Interviewer: The target is the nickel uptake substrate-specific transmembrane region from Rosistilla, possibly one domain of it.

Target sequence: MPETGLVEGTVTMDGQPLPNVSIVFQPQDDPKARASMALSDEQGHYSLSYHADKQGALIGPHKVSVTTPSDAPDPSGQAKEPIPAKYNSKSELVVEVQAGSNDIPLELTSK

Starting design, a 78-residue minibinder: NPPDFSRAMLEETLGFIDKGKFKSPSHLRQFLEIRAQAPQDPAGFTEENVRALQRLIRERGGSIEAAREVVRELLAQQ

Co-folded model of the target and the binder:
């Protein structure tokens, strides 16, 4: 398997932890390369998996997408504000993954 | 036409399931769809075989445990 950098961080919306969201890092240099994925926990923390047996993401720039799975828990009983398209289907987030460990907070805004 | 599931596709999917990486069925579906977007990956996730796997899982009830059972049965046929 190729070299990966470990990636962890916290995802927030307007400064509040964003739990139970799917996070995808898609290599920008090769859009057909393997993406890495995570689900944020109840504190908004995520840790990427590249393969079942390999954590992290490929080295280099990645486009980051954040989505809410349709069957994710919603403890408020109210519909949560949807994730803006600039972080989802039309993501504008680009981050660099380096060898070793990467702490990459994802600080989203609802605007 | 019968699906042509690769062993590598099934083993990776089972590996994620067994490590608890999917907390909901929609996470599993998203994983499969994202893997199908990397057709050059040697694991062999294609749009055709991902759709076939999703159909089999849905027919079994659509849960993460149904997915584990389906994937294990398919691996046993390899």
């Amino acid at each position: 398997m190729p070299e990966t950098g470990l990636v962890e961080g916290t995802v927030t919306m307007d400064g509040q932890p964003l739990p139970n969201v799917s996070i995808v890092f898609q290599p920008q240099d090769d859009p057909k390369a393997r993406a890495s994925m995570a689900l944020s926990d109840e504190q908004g923390h995520y840790s990427l998996s590249y393969h079942a047996d390999k954590q992290g993401a490929l080295i280099g720039p990645h486009k980051v997408s954040v989505t809410t799975p349709s069957d994710a828990p919603d403890p408020s009983g109210q519909a949560k504000e949807p994730i803006p398209a600039k972080y989802n289907s039309k993501s504008e987030l680009v981050v660099e993954v380096q060898a070793g460990s990467n702490d990459i907070p994802l600080e989203l805004t609802s605007k | 036409n019968p699906p042509d599931f690769s062993r590598a596709m099934l083993e990776e999917t089972l590996g994620f399931i067994d490590k608890g990486k999917f907390k909901s069925p929609s996470h599993l579906r998203q994983f499969l769809e994202i893997r199908a977007q990397a057709p050059q990956d040697p694991a062999g996730f294609t749009e055709e075989n991902v759709r076939a796997l999703q159909r089999l899982i849905r027919e079994r009830g659509g849960s993460i445990e149904a997915a584990r059972e389906v994937v294990r049965e398919l691996l046993a046929q390899q």

No laboratory measurements stand behind what follows; structures and binding outcomes alike are computed predictions. Trial 1 makes the replacement p.Ser26Ala, in the binder's second helix. How does it fare?

Designer: It comes out ahead in the prediction and becomes the parent. Ser26 packs against the target's Pro69 and Asp71, and hydrogen-bonds to Asp71 through both its backbone and its side chain. Ala26 gives up the side-chain bond but keeps the backbone one, and packs against Pro69, Ser70 and Asp71. Perhaps the small nonpolar side chain suits this close packing better than a hydroxyl does.

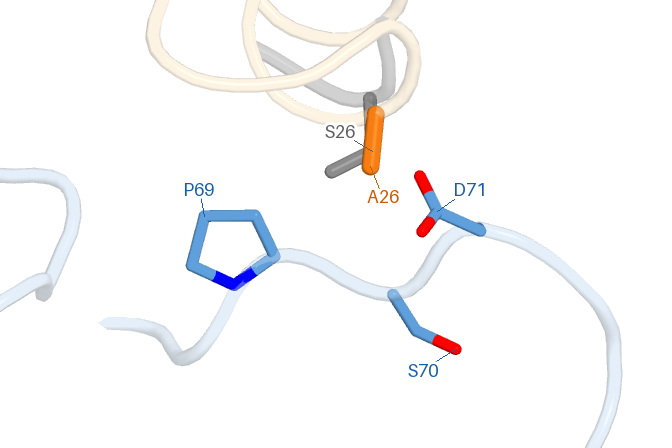
p.Ser26Ala, with the old side chain gray, the new one orange and the target's Pro69, Ser70 and Asp71 blue. The close-ups each come from a single predicted structure, whose polar contacts are dashed; the discussion ignores those that don't recur across predictions.

Interviewer: Trial 2 pairs p.Arg29Met with p.Arg35Met, both in helix 2. What happens?

Designer: Predicted affinity is far lower, so the parent stays. The binder's Arg29 hydrogen-bonds to the backbone of the target's Ser70; Met29 has no steady contact. Arg35 packs on the target's Arg34 and its side chain hydrogen-bonds to the backbone of Ala35 and Tyr50. Met35 keeps only the packing. A likely reason is that methionine cannot replace arginine's polar contacts, though the pair doesn't show which loss matters more.

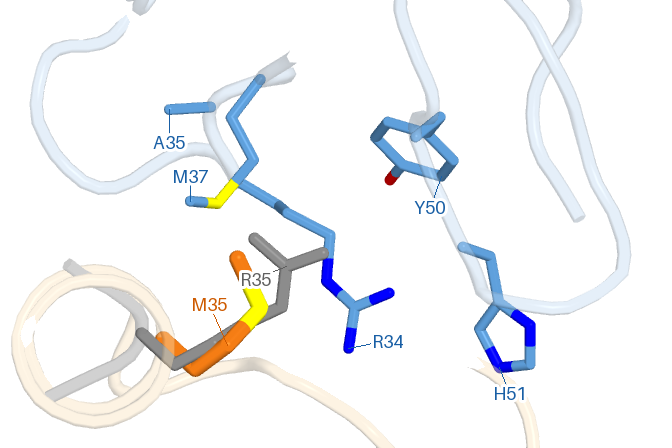
p.Arg35Met beside the target's Arg34, Ala35, Met37, Tyr50 and His51.

Interviewer: Trial 3 combines p.Lys21Met, in the loop after helix 1, with p.Gln37Arg, near the end of helix 2. Where does it land?

Designer: It scores above the parent, and both replacements are carried forward. Lys21 only grazes the target's Ser49 and Gln55, whereas Met21 packs against Ala38. Gln37 has no steady contact, and Arg37 adds just a light touch on Gln26 and Lys32. Elsewhere, the binder's His27 loses its packing on Leu39. Nonpolar methionine meeting nonpolar alanine may help, but the two changes are not separated.

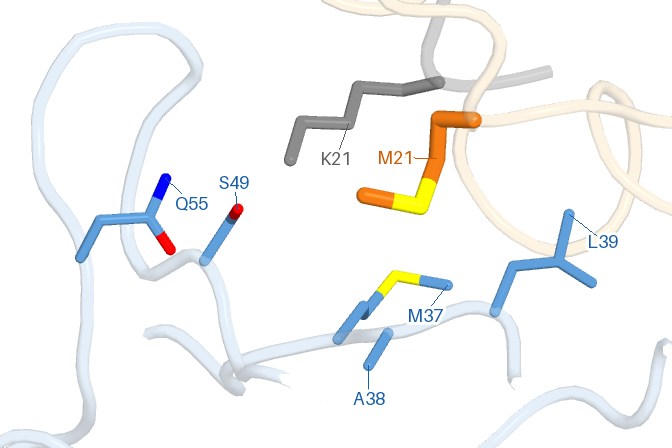
p.Lys21Met near the target's Met37, Ala38, Leu39, Ser49 and Gln55.

Interviewer: Trial 4 is p.Asp41Glu, in the loop after helix 2. The charge stays and the side chain lengthens. The result?

Designer: It is a poorer predicted binder, and the parent is kept. Asp41 forms a salt bridge with the target's Arg34. Glu41 forms it too, and packs on Arg34 as well. The listed contacts therefore don't explain the drop; the extra length may simply fit less well.

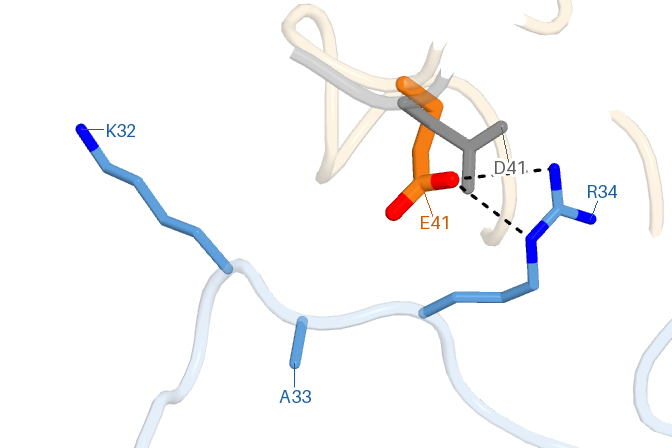
p.Asp41Glu beside the target's Lys32, Ala33 and Arg34.

Interviewer: Trial 5 trims a side chain in helix 2: p.Ile34Val. Does the model notice?

Designer: Hardly: predicted affinity is about the same, and the parent stays. Ile34 and Val34 both pack on the target's Val24 and Met37. Around them, Met21 gains packing on Met37, and His27 on Leu39. Both side chains are branched and nonpolar, which probably lets either one serve here.

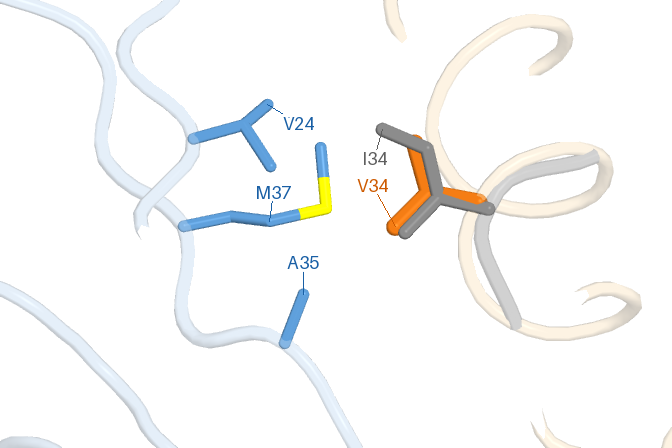
p.Ile34Val against the target's Val24, Ala35 and Met37.

Interviewer: Trial 6 swaps one positive side chain for another, p.Arg35Lys. How does it compare?

Designer: It is much less likely to bind, by the model, so Arg35 remains in the parent. That arginine packs on the target's Arg34, despite the like charge, and its side chain hydrogen-bonds to the backbone of Ala35 and Tyr50. Lys35 is not placed with confidence, so no contact can be claimed for it. Positive charge alone seems not to be enough; arginine's larger hydrogen-bonding group probably matters.

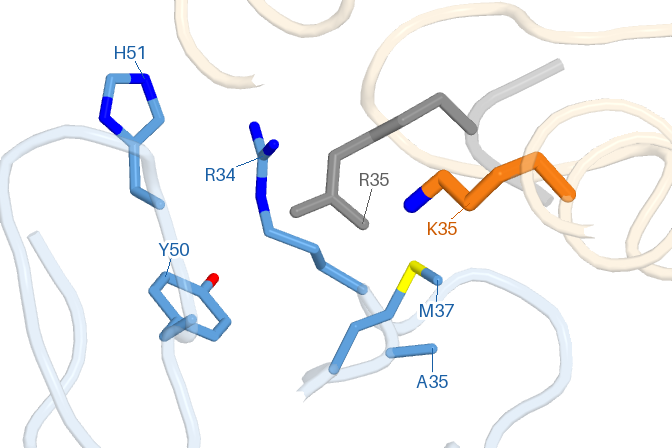
p.Arg35Lys near the target's Arg34, Ala35, Met37, Tyr50 and His51.

Interviewer: Trial 7 joins p.Arg29Leu, in helix 2, to p.Asp41Glu, in the loop beyond it. What does the prediction say?

Designer: It scores far below the parent, which is unchanged. There, Arg29 forms a salt bridge with the target's Asp71, and Asp41 forms one with Arg34. Neither new side chain has a reliable predicted position. Since p.Asp41Glu by itself gives a smaller drop, losing the charge at position 29 probably adds to the harm, though the two could also act together.

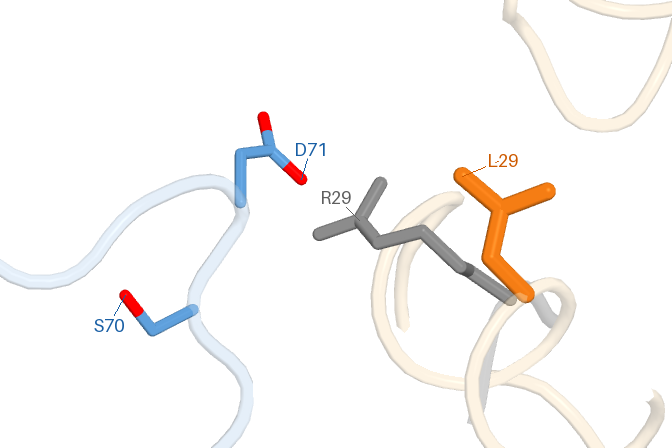
p.Arg29Leu beside the target's Ser70 and Asp71.

Interviewer: Trial 8 makes p.Phe16Leu in helix 1 and p.Arg35Tyr in helix 2. Better or worse?

Designer: Far worse in predicted affinity, and the parent holds. Phe16 packs on the target's Ser49, His51 and Ala52; Leu16 reaches only Ala52. Tyr35 still packs on Arg34 and hydrogen-bonds to the backbone of Tyr50, but loses the bond to Ala35. Met21 also leaves Ala38. The binder's Glu12 gains hydrogen bonds to His51 and to the backbone of Ala52, and His27 packs on Leu39, without rescuing the design. The smaller, non-aromatic leucine may cover less surface, but the blame can't be divided.

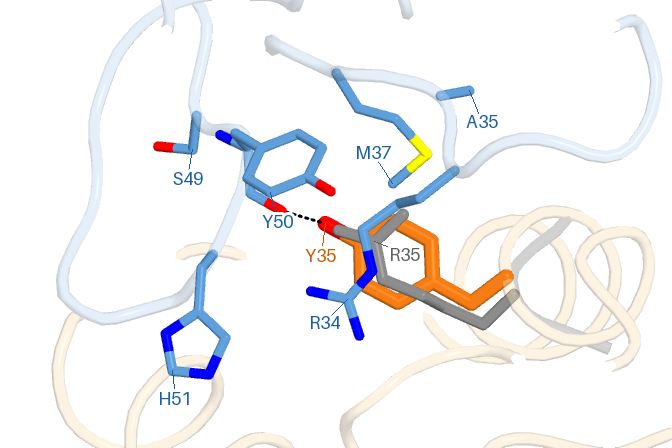
p.Arg35Tyr with the target's Arg34, Ala35, Met37, Ser49, Tyr50 and His51.

Interviewer: In trial 9, p.Phe31Met in helix 2 comes with p.Phe45Leu in a loop. And the outcome?

Designer: The double replacement comes out far behind, leaving the parent in place. Phe31 packs on the target's Met37; Met31 packs on both Val24 and Met37. Phe45 has no steady contact, and Leu45 merely grazes Arg34. Farther off, Ala26 loses its packing on Pro69 and Ser70 and its backbone hydrogen bond to Asp71, while Glu12 gains contacts with His51 and Ala52. Losing the hold at Ala26 may contribute, but which replacement causes it is unclear.

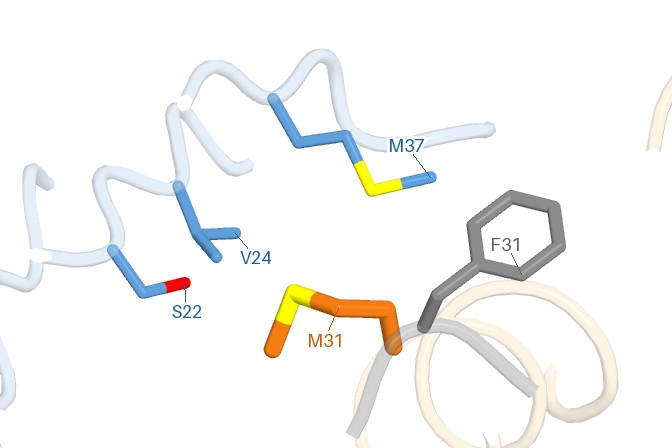
p.Phe31Met near the target's Ser22, Val24 and Met37.

Interviewer: Trial 10 changes two neighbors in helix 2, p.Ile34Ala and p.Arg35Tyr. How do they do together?

Designer: They make a much poorer predicted binder, and the parent stays. Ala34 still packs on the target's Val24 but no longer on Met37, as Ile34 does. Tyr35 keeps the packing on Arg34 and a hydrogen bond to the backbone of Tyr50, but not the one to Ala35. Arg29's salt bridge with Asp71 is lost too, while Glu12 gains a hydrogen bond to His51 and His27 packs on Leu39. Alanine is probably too small to fill the space, though its share of the drop is unknown.

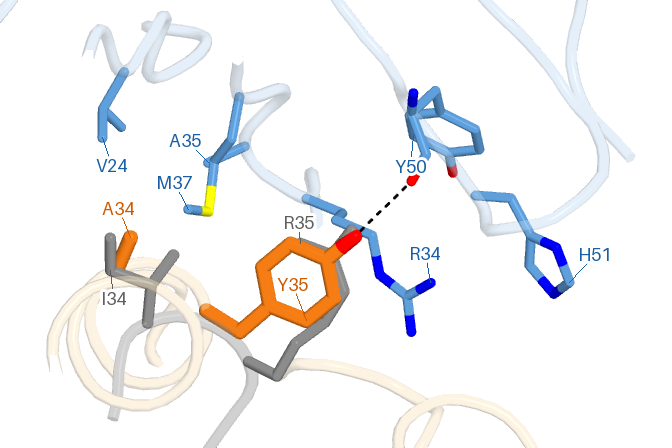
p.Ile34Ala and p.Arg35Tyr around the target's Val24, Arg34, Ala35, Met37, Tyr50 and His51.

Interviewer: Trial 11 puts in two aromatic side chains: p.Gly20Phe in the loop after helix 1 and p.Arg35Phe in helix 2. Does that pay?

Designer: No, predicted affinity is far lower and the parent is retained. Gly20 only brushes the target's Leu39, whereas Phe20 packs on Met37, Ala38 and Ser49. Met21, however, loses Ala38. Phe35 packs on Arg34 without Arg35's hydrogen bonds to the backbone of Ala35 and Tyr50. Glu12, His27 and Pro39 gain contacts with His51, Leu39 and Lys32. More contact evidently doesn't guarantee a better score; the lost polar contacts may weigh more, but the pair leaves that open.

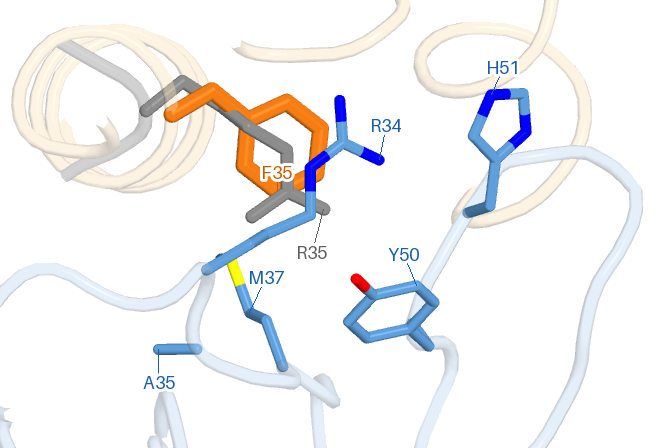
p.Arg35Phe beside the target's Arg34, Ala35, Met37, Tyr50 and His51.

Interviewer: Trial 12 returns to position 34 with p.Ile34Met. How does the longer side chain rate?

Designer: It is much less likely to bind, by the model, and Ile34 stays in the parent. Met34 keeps the target's Val24 but exchanges Met37 for Ala35. Met21 picks up packing on Met37, while Arg29 loses its salt bridge with Asp71. An unbranched, longer side chain probably fits this spot less well than a compact, branched one.

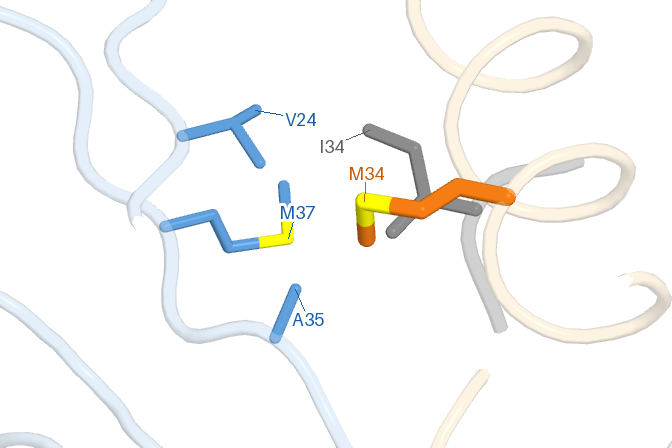
p.Ile34Met against the target's Val24, Ala35 and Met37.

Interviewer: Trial 13 pairs p.Arg35Glu, a reversal of charge in helix 2, with p.Ala43Gly in a loop. What follows?

Designer: A score far below the parent, which stands. Arg35 has its packing on the target's Arg34 and its hydrogen bonds to the backbone of Ala35 and Tyr50; Ala43 only skims Arg34. Neither Glu35 nor Gly43 is confidently placed. An opposite charge facing Arg34 might look attractive, but it doesn't appear to make up for what arginine provides. The contribution of Gly43 can't be told apart.

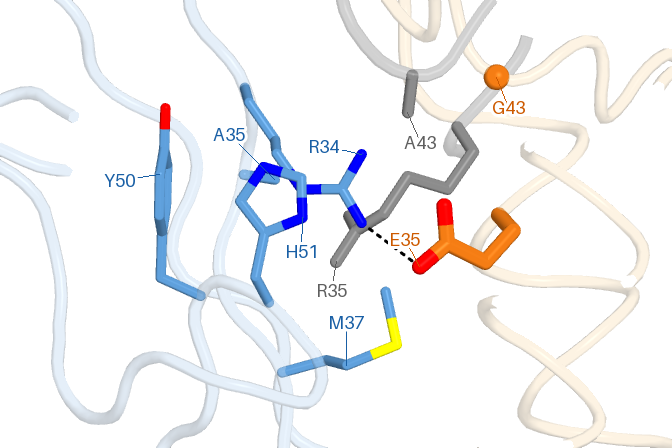
p.Arg35Glu and p.Ala43Gly near the target's Arg34, Ala35, Met37, Tyr50 and His51.

Interviewer: Trial 14 is p.Asp41Phe, which trades a charge for an aromatic ring in the loop after helix 2. The verdict?

Designer: Predicted affinity falls a long way, so Asp41 remains. Its salt bridge with the target's Arg34 disappears, leaving a hydrogen bond from the backbone of Phe41 to Arg34. His27 gains packing on Leu39. The simplest inference is that a negative charge is wanted opposite this arginine.

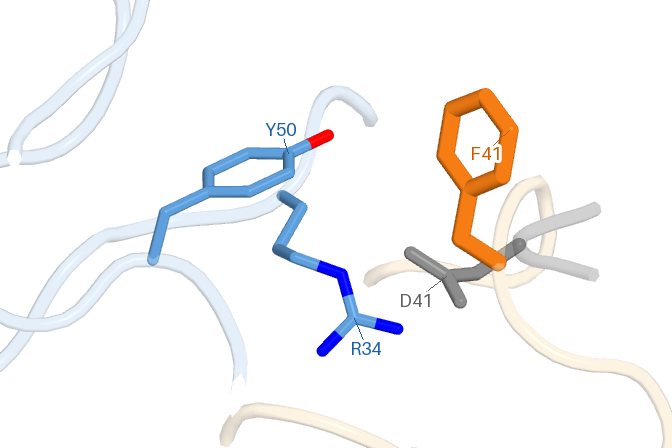
p.Asp41Phe beside the target's Arg34 and Tyr50.

Interviewer: Trial 15 joins p.Ser24Arg, in the loop before helix 2, to p.Ile34Val. How does that pair fare?

Designer: It is a better predicted binder, and both replacements enter the parent. Ser24 only grazes the target's Pro69, while Arg24 forms a salt bridge with Asp71. Arg29 gives up its own bridge to Asp71. Val34 packs on Val24 and Met37 as Ile34 does, and Met21, Pro25 and His27 gain packing on Met37, Asp71 and Leu39. Because p.Ile34Val alone changes almost nothing, the gain probably comes from Arg24's charge facing Asp71, or from the two together.

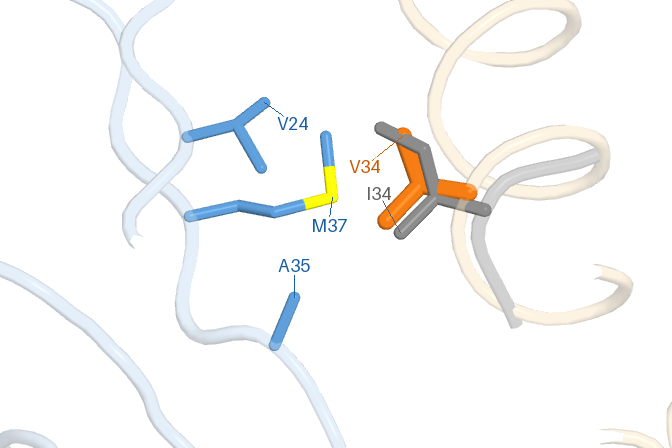
p.Ile34Val in its pairing with p.Ser24Arg, near the target's Val24, Ala35 and Met37.

Interviewer: Trial 16 adds one hydroxyl to an aromatic ring in helix 2: p.Phe31Tyr. Does it matter?

Designer: Yes, it comes out behind in the prediction, and the parent keeps Phe31. Both side chains pack on the target's Met37, so the contacts alone don't account for the drop. A polar hydroxyl near a nonpolar side chain may be the cost.

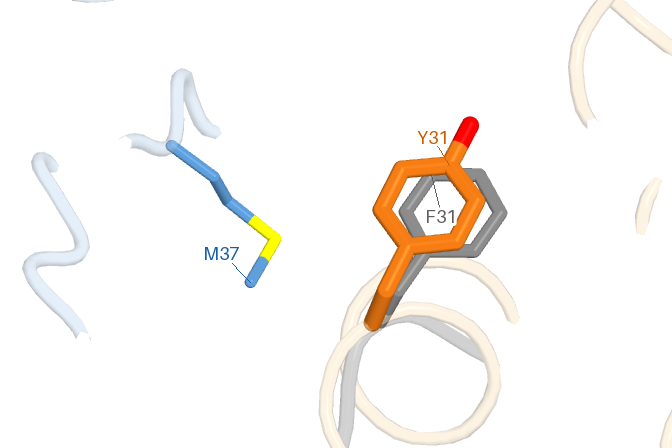
p.Phe31Tyr against the target's Met37.

Interviewer: Trial 17 makes p.Phe31Glu in helix 2 and p.Ala38Val in the loop just after it. What is the result?

Designer: It scores far below the parent, which is unchanged. Glu31 still packs on the target's Met37, and Val38 packs on Arg34, where Ala38 only skims Lys32 and Ala33. But Phe16 loses Ser49, Met21 loses Met37 and Lys23 loses Leu39; Glu12 and Pro39 gain contacts with His51 and Lys32. A charged side chain is probably a poor partner for Met37, though Val38 may share the blame.

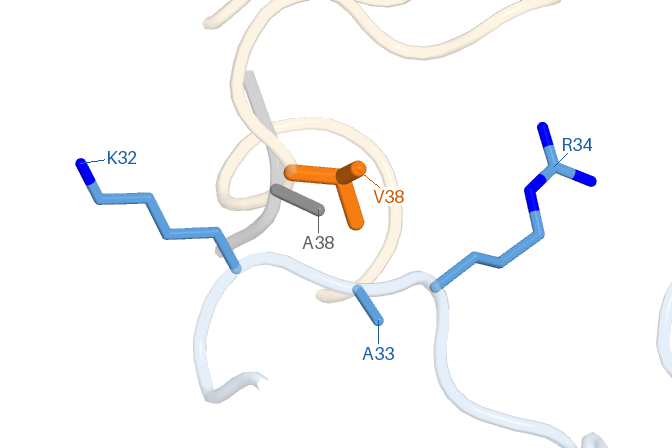
p.Ala38Val near the target's Lys32, Ala33 and Arg34.

Interviewer: That is the last trial. Which design leads?

Designer: The parent set in trial 15, with a far higher predicted affinity than the starting design. It carries p.Lys21Met, p.Ser24Arg, p.Ser26Ala, p.Ile34Val and p.Gln37Arg.

Final design: NPPDFSRAMLEETLGFIDKGMFKRPAHLRQFLEVRARAPQDPAGFTEENVRALQRLIRERGGSIEAAREVVRELLAQQ

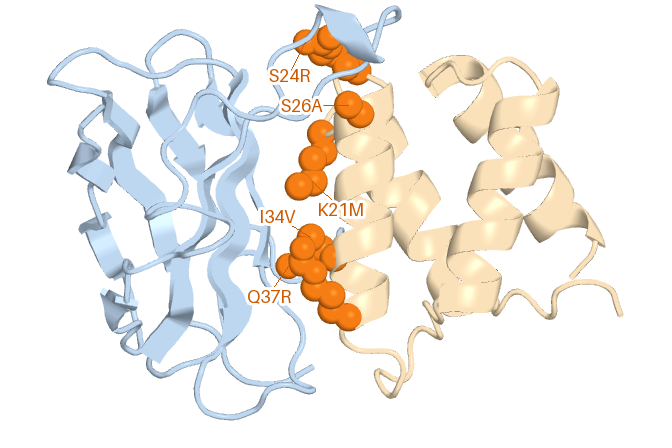
The whole final complex, target pale blue and binder pale orange, with the side chains that differ from the start as orange spheres.

Interviewer: What, then, does this target want from a binder?

Designer: The predictions favor arginine at position 35, where its side chain can hydrogen-bond to the backbone of the target's Ala35 and Tyr50. Lysine fails there on its own, and methionine, tyrosine, phenylalanine and glutamate all fail in company. Position 41 favors aspartate facing the target's Arg34: glutamate is worse, phenylalanine far worse.

Against the target's Val24 and Met37, position 34 favors valine or isoleucine over methionine; alanine fails only in a pair. Position 31 favors phenylalanine: tyrosine alone lowers the prediction, while methionine and glutamate do so in pairs.

Near Pro69, Ser70 and Asp71, small alanine suits position 26, and a positive side chain at position 24 probably helps. Arginine at 29 looks worth keeping, as does phenylalanine at 16, but both are tested only in pairs. Methionine at 21 is promising, with the same doubt. Glu12, Lys19 and Gln30 make polar contacts in the final model, yet no trial changes them.

What to avoid is giving up those polar contacts for bulk, or putting polar or charged groups against Met37. Nor should contacts be merely counted: several designs gain some and still score lower.